# Side-chain replacements in a nanobody against a peptide-binding protein

The surface this nanobody covers is mostly helical, with nonpolar side chains lying among arginines, lysines and small polar residues. It belongs to a peptide ABC transporter substrate-binding protein from Gammaproteobacteria, and the sequence may represent just one domain.

Target: MISESDWKKFKKIREKALDKFCSLALEDIQEALNKKDADAHSRYLYVYKIVENNDKRLSLIFDDYRRSKARIQLALMVSSDLVDEQDLNVLSDDLQEFIAKNG

Starting nanobody: QVQLVESGGGLVQAGGSLRLSCAASRSDVRVWVMGWYRQAPGKQRELVADIFKSGDTEYADSVKGRFTIARDNAKNTAYLQMNSLKPEDTAVYYCNAIIRLGVFEQLWGQGTQVTVSS

All structures and effects here are computed by modelling the complex, and none is measured. Numbering runs sequentially along each chain, without an antibody numbering scheme. Each variant is compared with the baseline, the best design up to that point, and every replacement is in the binder.

## Variant 1: W to V at position 32, F to S at position 104

The binder's W32, in CDR1, rests on target A75 and L76 and hydrogen bonds to the backbone of target N102. Its F104, in CDR3, lies against target L76 and S79. What happens when both shrink?

Result: A large predicted loss. The binder cannot be placed with confidence, so new contacts are unknown. Removing two aromatic rings probably leaves the nonpolar patch around target L76 poorly covered.

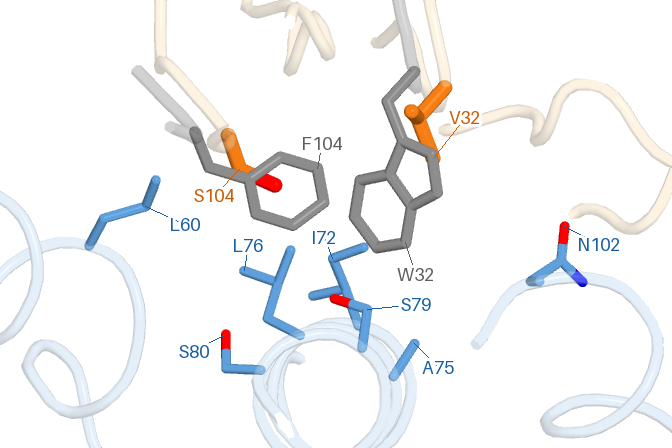
W to V at 32 and F to S at 104 near target A75, L76 and S79, with old side chains gray, new ones orange and target residues blue. The close-ups each come from a single predicted structure, whose polar contacts are dashed; the text counts only contacts that most of the models share.

## Variant 2: I to L at position 98, R to K at position 100

In CDR3, I98 contacts target L60 and L76, while R100 grazes target S79. Do two conservative replacements matter?

Result: The variant is predicted to bind worse. L98 keeps target L76 but trades L60 for I72, and K100 remains marginal. Leucine branches farther from the backbone than isoleucine and may fit less well here, though its effect is not isolated.

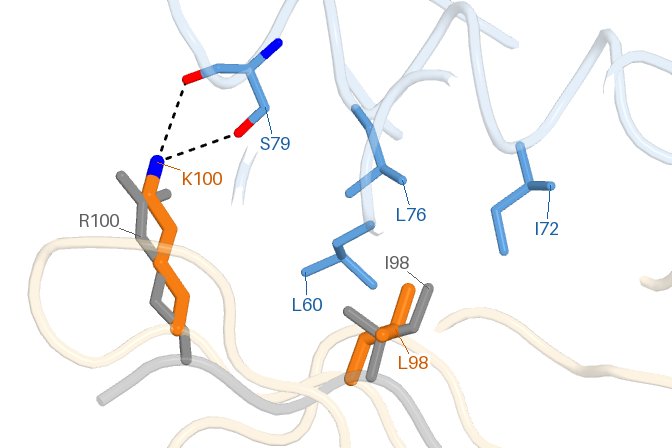
I to L at 98 and R to K at 100, with target L60, I72, L76 and S79.

## Variant 3: W to T at position 32, I to S at position 98

The binder's W32 covers target A75 and L76, and its I98 covers target L60 and L76. Can small hydroxyl-bearing residues stand in?

Result: Predicted affinity falls sharply, and no reliable binding arrangement emerges. As in variant 1, two residues touching target L76 become smaller, suggesting that this patch needs nonpolar bulk.

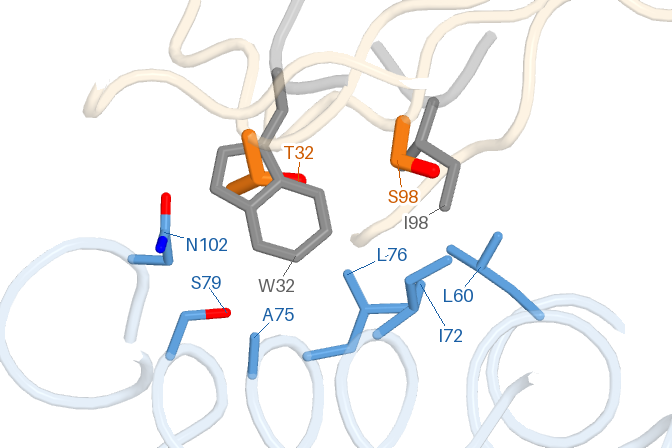
W to T at 32 and I to S at 98, with target L60, A75 and L76.

## Variant 4: T to D at position 57, I to L at position 98

The binder's T57, in CDR2, only brushes target R71, and its I98 meets target L60 and L76. How does leucine fare alongside a new negative charge?

Result: The pair is predicted to impair binding. D57 forms no salt bridge with target R71, and L98 touches target L60 and I72 but loses L76. Both leucine variants give up one of isoleucine's partners, making that shared replacement the likelier cause.

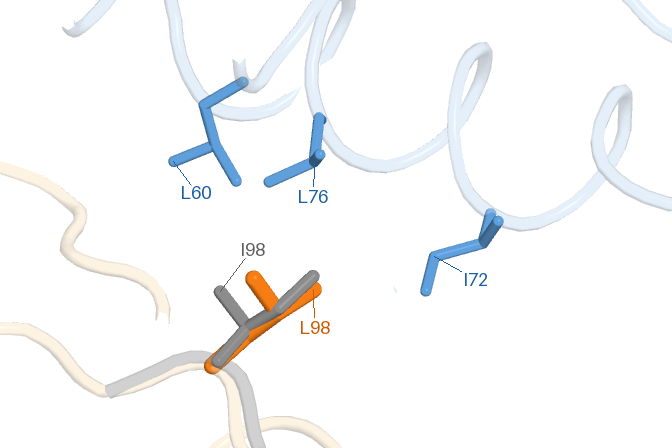
I to L at 98, with target L60, I72 and L76.

## Variant 5: D to P at position 50, R to S at position 100

D50 in CDR2 has only a glancing contact with target I72, as binder R100 does with target S79. What follows from removing both charges?

Result: Predicted affinity is about the same, so the baseline stays. P50 settles against target I72, S100 has no lasting contact, and binder E58 gains a hydrogen bond to the backbone of target M1. Neither charge appears essential.

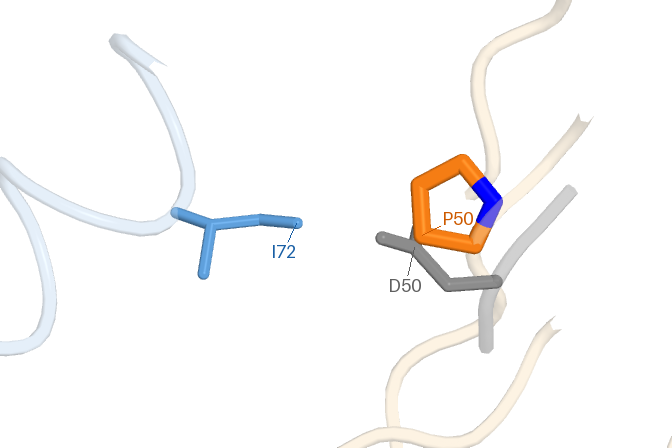
D to P at 50, beside target I72.

## Variant 6: R to Q at position 100, V to F at position 103

The binder's R100 skims target S79, and its V103, also in CDR3, leans on target R57. What do an amide and an aromatic ring do here?

Result: No appreciable change in binding is predicted, and neither replacement is kept. Q100 makes no steady contact. F103 meets the same target R57 as valine, so the ring apparently adds little in this setting.

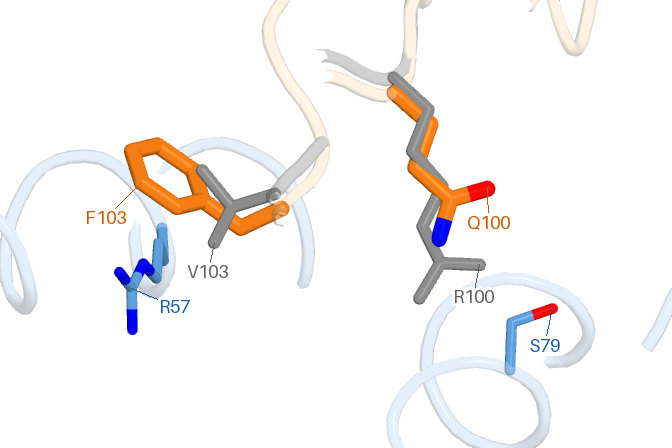
V to F at 103 and R to Q at 100, with target R57 and S79.

## Variant 7: F to L at position 52, D to I at position 56

In CDR2, F52 sits against target I72, F98 and N102. Binder D56 touches target F98, forms a salt bridge with K101 and hydrogen bonds to N102. Will aliphatic side chains serve?

Result: This combination is expected to reduce affinity greatly. The modelled complex is too uncertain to assign contacts. Losing the ring, the charge or both could be responsible, since isoleucine can make neither of aspartate's polar interactions.

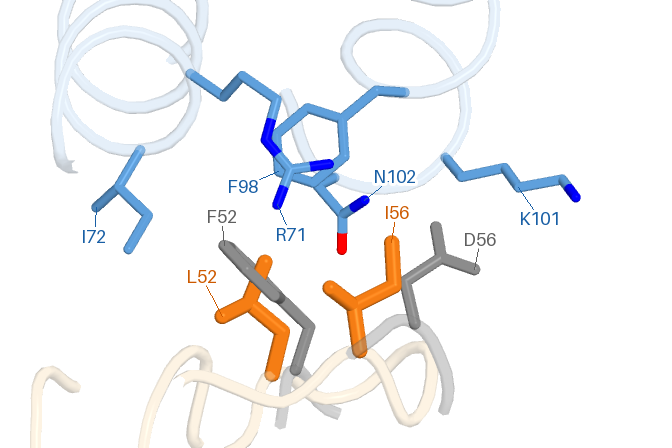
F to L at 52 and D to I at 56, with target I72, F98, K101 and N102.

## Variant 8: W to F at position 32, V to F at position 103

The binder's W32 contacts target A75 and L76 and bonds to the N102 backbone, while its V103 contacts target R57. What does phenylalanine at both sites do?

Result: A predicted gain, and this variant becomes the baseline. F32 retains target A75 and L76 without the hydrogen bond, and F103 stays on target R57. Since F103 was part of a neutral variant earlier, a better fit of the smaller ring at 32 is plausible but unproven.

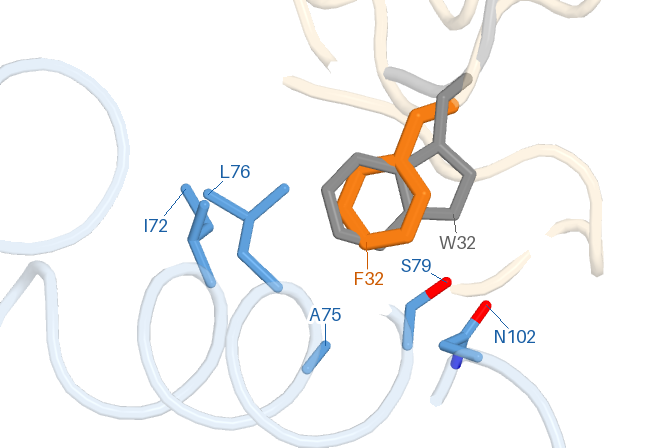
W to F at 32, with target A75, L76 and N102.

## Variant 9: F to W at position 52, E to A at position 58, F to V at position 103

The binder's F52 touches target I72, F98 and N102. Its E58, in CDR2, forms a salt bridge with target R71, and its F103 lies on target R57. How does redistributing this bulk play out?

Result: Predicted affinity falls. W52 adds target A75, but A58 scarcely reaches target R71, V103 has no stable contact, and binder F104 loses a contact it has with target L60 in the baseline. These losses may outweigh anything tryptophan offers.

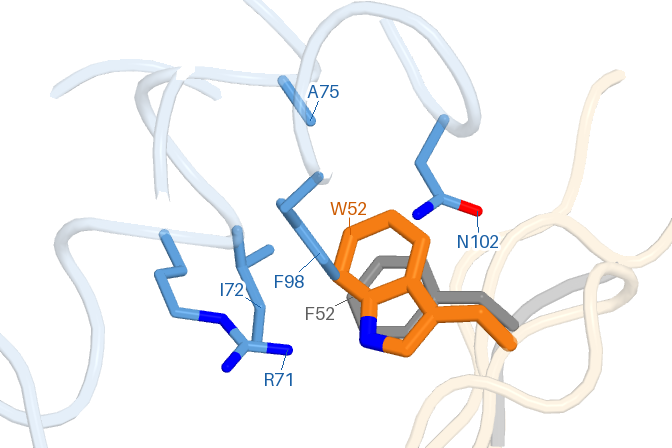
F to W at 52, with target I72, A75, F98 and N102.

## Variant 10: F to L at position 32, Q to E at position 106

The binder's F32 covers target A75 and L76, and Q106 in CDR3 touches target L60. Does position 32 need a ring?

Result: Predicted binding holds about level, leaving the baseline unchanged. L32 contacts target L76 and N102, and E106 keeps target L60. Binder K53 and S54 gain contacts around target N102, while binder D56 loses its bond there and F104 leaves target L60. Leucine seems sufficient at 32.

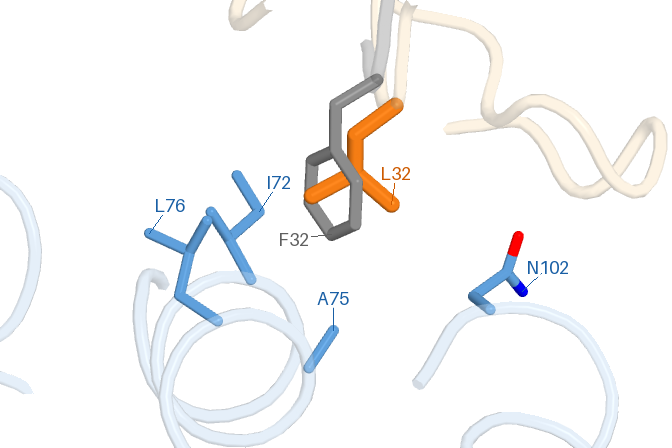
F to L at 32, with target A75, L76 and N102.

## Variant 11: F to L at position 32, I to Y at position 98, F to W at position 104

All three binder residues touch target L76. F32 also meets target A75, I98 meets L60, and F104 meets L60 and S79. What comes of one smaller side chain and two larger ones?

Result: The trio is expected to enhance affinity and enters the baseline. L32 contacts target A75, L76 and N102. Y98 spans target L60, I72 and L76 and hydrogen bonds to K69, while W104 gives up L60, keeps L76 and hydrogen bonds to S79. Both new rings combine nonpolar coverage with a polar bond, a likely advantage that cannot be assigned to either alone.

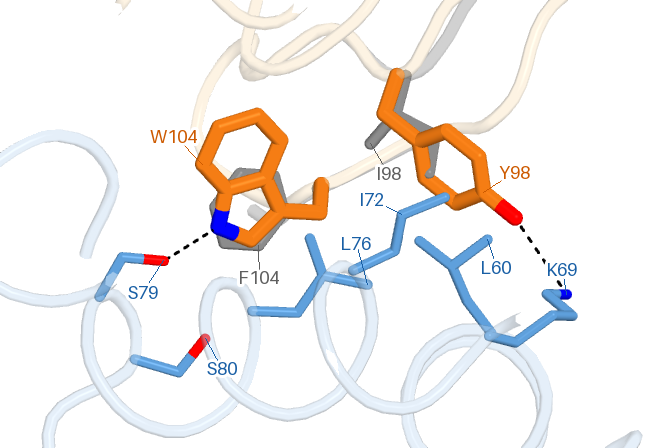
F to W at 104 and I to Y at 98, with target L60, K69, I72, L76 and S79.

## Variant 12: R to I at position 30, S to N at position 54

R30 in CDR1 hydrogen bonds to the backbone of target G103. S54 in CDR2 touches target K101 and bonds to N102 through both backbone and side chain. How are these replacements tolerated?

Result: The variant is predicted to bind far worse. I30 makes no consistent contact. N54 keeps the bonds and binder D56 gains a salt bridge to target R71, but binder L32, F52 and D56 lose target L76, N102 and F98, respectively. The larger asparagine may shift the binder, though I30 could also contribute.

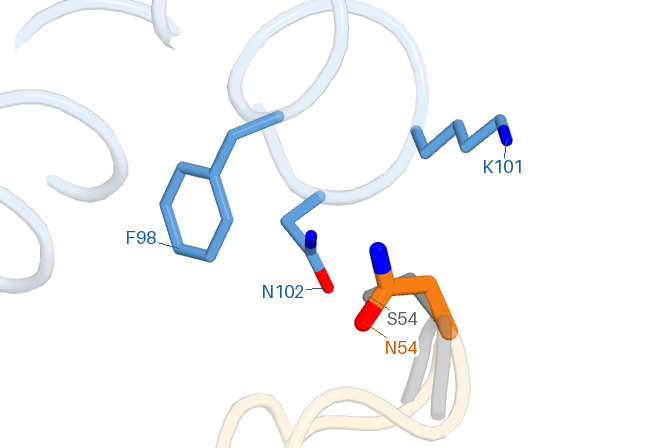
S to N at 54, with target F98, K101 and N102.

## Variant 13: R to N at position 30, V to D at position 33, Q to V at position 106

The binder's R30 bonds to target G103, its V33 in CDR1 rests on target I72, and its Q106 now hardly meets target L60. What does this shuffle of polarity do?

Result: A large predicted loss. V106 contacts target L60, but N30 has no steady partner, D33 only grazes target I72, and binder L32 loses target A75 and L76. A carboxylate beside the nonpolar patch is a likely culprit, because it is costly to strip of water.

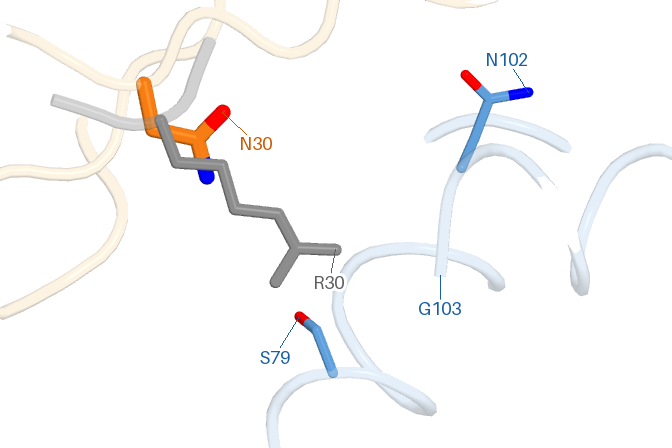
R to N at 30, with target S79, N102 and G103.

## Variant 14: R to S at position 30, E to D at position 58

The binder's R30 bonds to the backbone of target G103, and its E58 lies along target R71 in a salt bridge. What if both are shortened?

Result: Predicted affinity rises, and both replacements are carried forward. S30 has no persistent contact, so the lost G103 bond alone is unlikely to explain variants 12 and 13. D58 keeps the salt bridge, binder F52 and the T57 backbone now engage target R71, and binder F103 reaches target L60. The shorter acid may draw CDR2 closer, although S30 could share the credit.

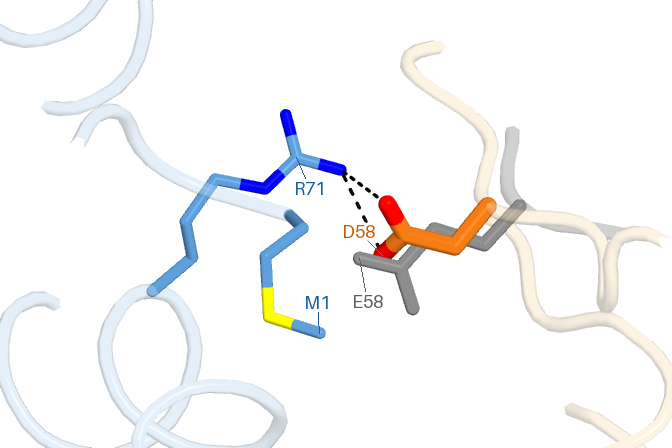
E to D at 58, with target M1 and R71.

## Variant 15: D to Y at position 56, D to P at position 58

The binder's D56 touches target F98 and pairs with K101, while its D58 pairs with target R71. Can uncharged rings take over?

Result: The replacements are predicted to impair binding. Y56 contacts target F98 and hydrogen bonds to R71, but P58 has no steady contact, and binder F52 and T57 lose target R71. One new hydrogen bond probably cannot offset two missing salt bridges.

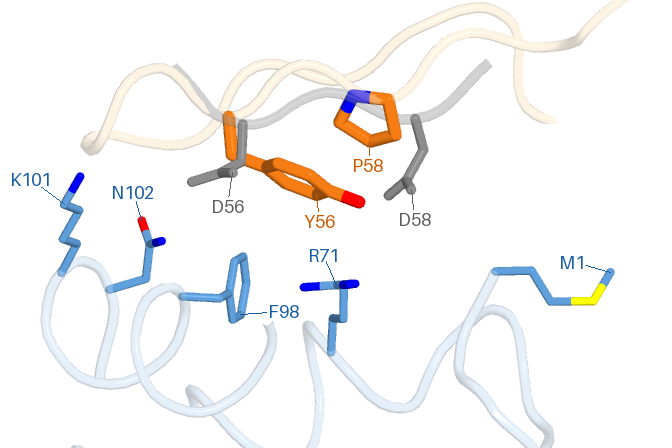
D to Y at 56 and D to P at 58, with target R71, F98 and K101.

## Variant 16: D to E at position 58, Y to I at position 98

The binder's D58 pairs with target R71, and its Y98 covers target L60, I72 and L76 while bonding to K69. How do the starting residues perform in this background?

Result: A predicted loss. E58 retains the salt bridge and binder Y37 picks up target K69, but I98 touches only target L76. Binder V33, F52 and F103 lose target I72, R71 and L60, respectively, suggesting a looser interface overall.

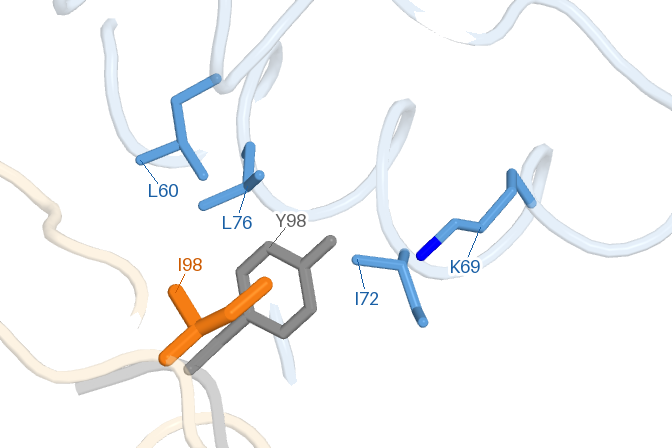
Y to I at 98, with target L60, K69, I72 and L76.

## Variant 17: D to E at position 58, Y to I at position 98, R to L at position 100

The same two reversions, at the R71 salt bridge and the target's nonpolar patch, now accompany a replacement of binder R100, which just brushes target S79. Does leucine alter the picture?

Result: This variant, too, is predicted to bind worse than the baseline. L100 finds no lasting partner, I98 again touches only target L76, and the same neighboring contacts disappear. The reversions probably account for the loss.

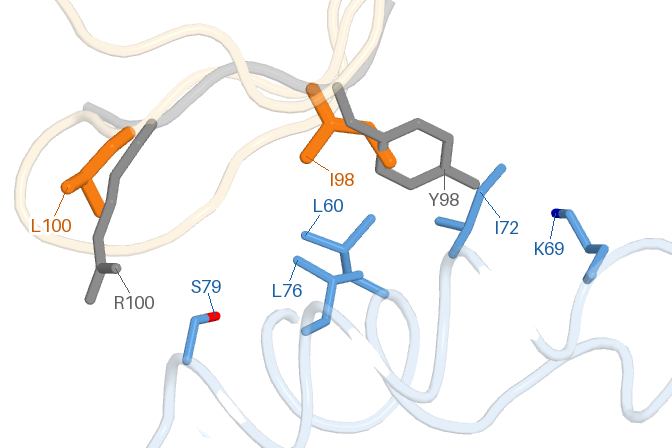
Y to I at 98 and R to L at 100, with target L60, I72, L76 and S79.

## What the predictions favor against this target

Variant 14 is the best design overall. It carries S30, L32, D58, Y98, F103 and W104, has a confidently modelled interface, and is predicted to bind far better than the starting nanobody.

Final nanobody: QVQLVESGGGLVQAGGSLRLSCAASRSDVSVLVMGWYRQAPGKQRELVADIFKSGDTDYADSVKGRFTIARDNAKNTAYLQMNSLKPEDTAVYYCNAYIRLGFWEQLWGQGTQVTVSS

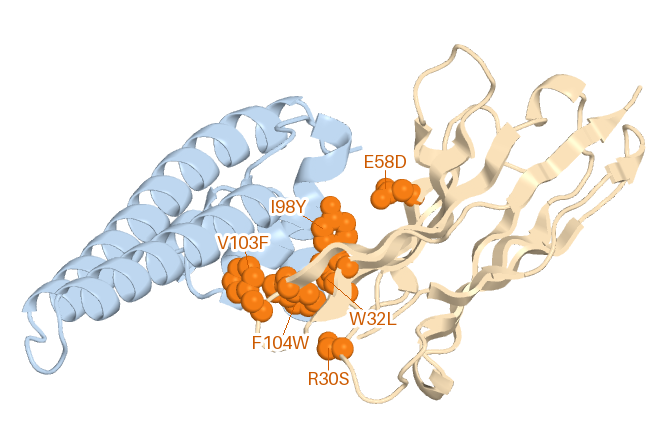
The final complex, with the target pale blue, the binder pale orange and side chains that differ from the start as orange spheres.

The predictions favor broad coverage of the target's L60, I72, A75 and L76. The binder supplies it with leucine or phenylalanine at 32, valine at 33, phenylalanine at 103, and tyrosine at 98 and tryptophan at 104, which also hydrogen bond to target K69 and S79.

In CDR2, they favor phenylalanine at 52 against target I72 and F98, a small serine at 54 bonding to target N102, and aspartates at 56 and 58 opposite target K101 and R71. Binder position 100 appears to contribute little, and position 30 needs no direct contact.

The replacements to avoid, judging from combinations, are small or polar residues at 32, leucine or serine at 98, a charge at 33, asparagine at 54, and those that remove the two CDR2 acids.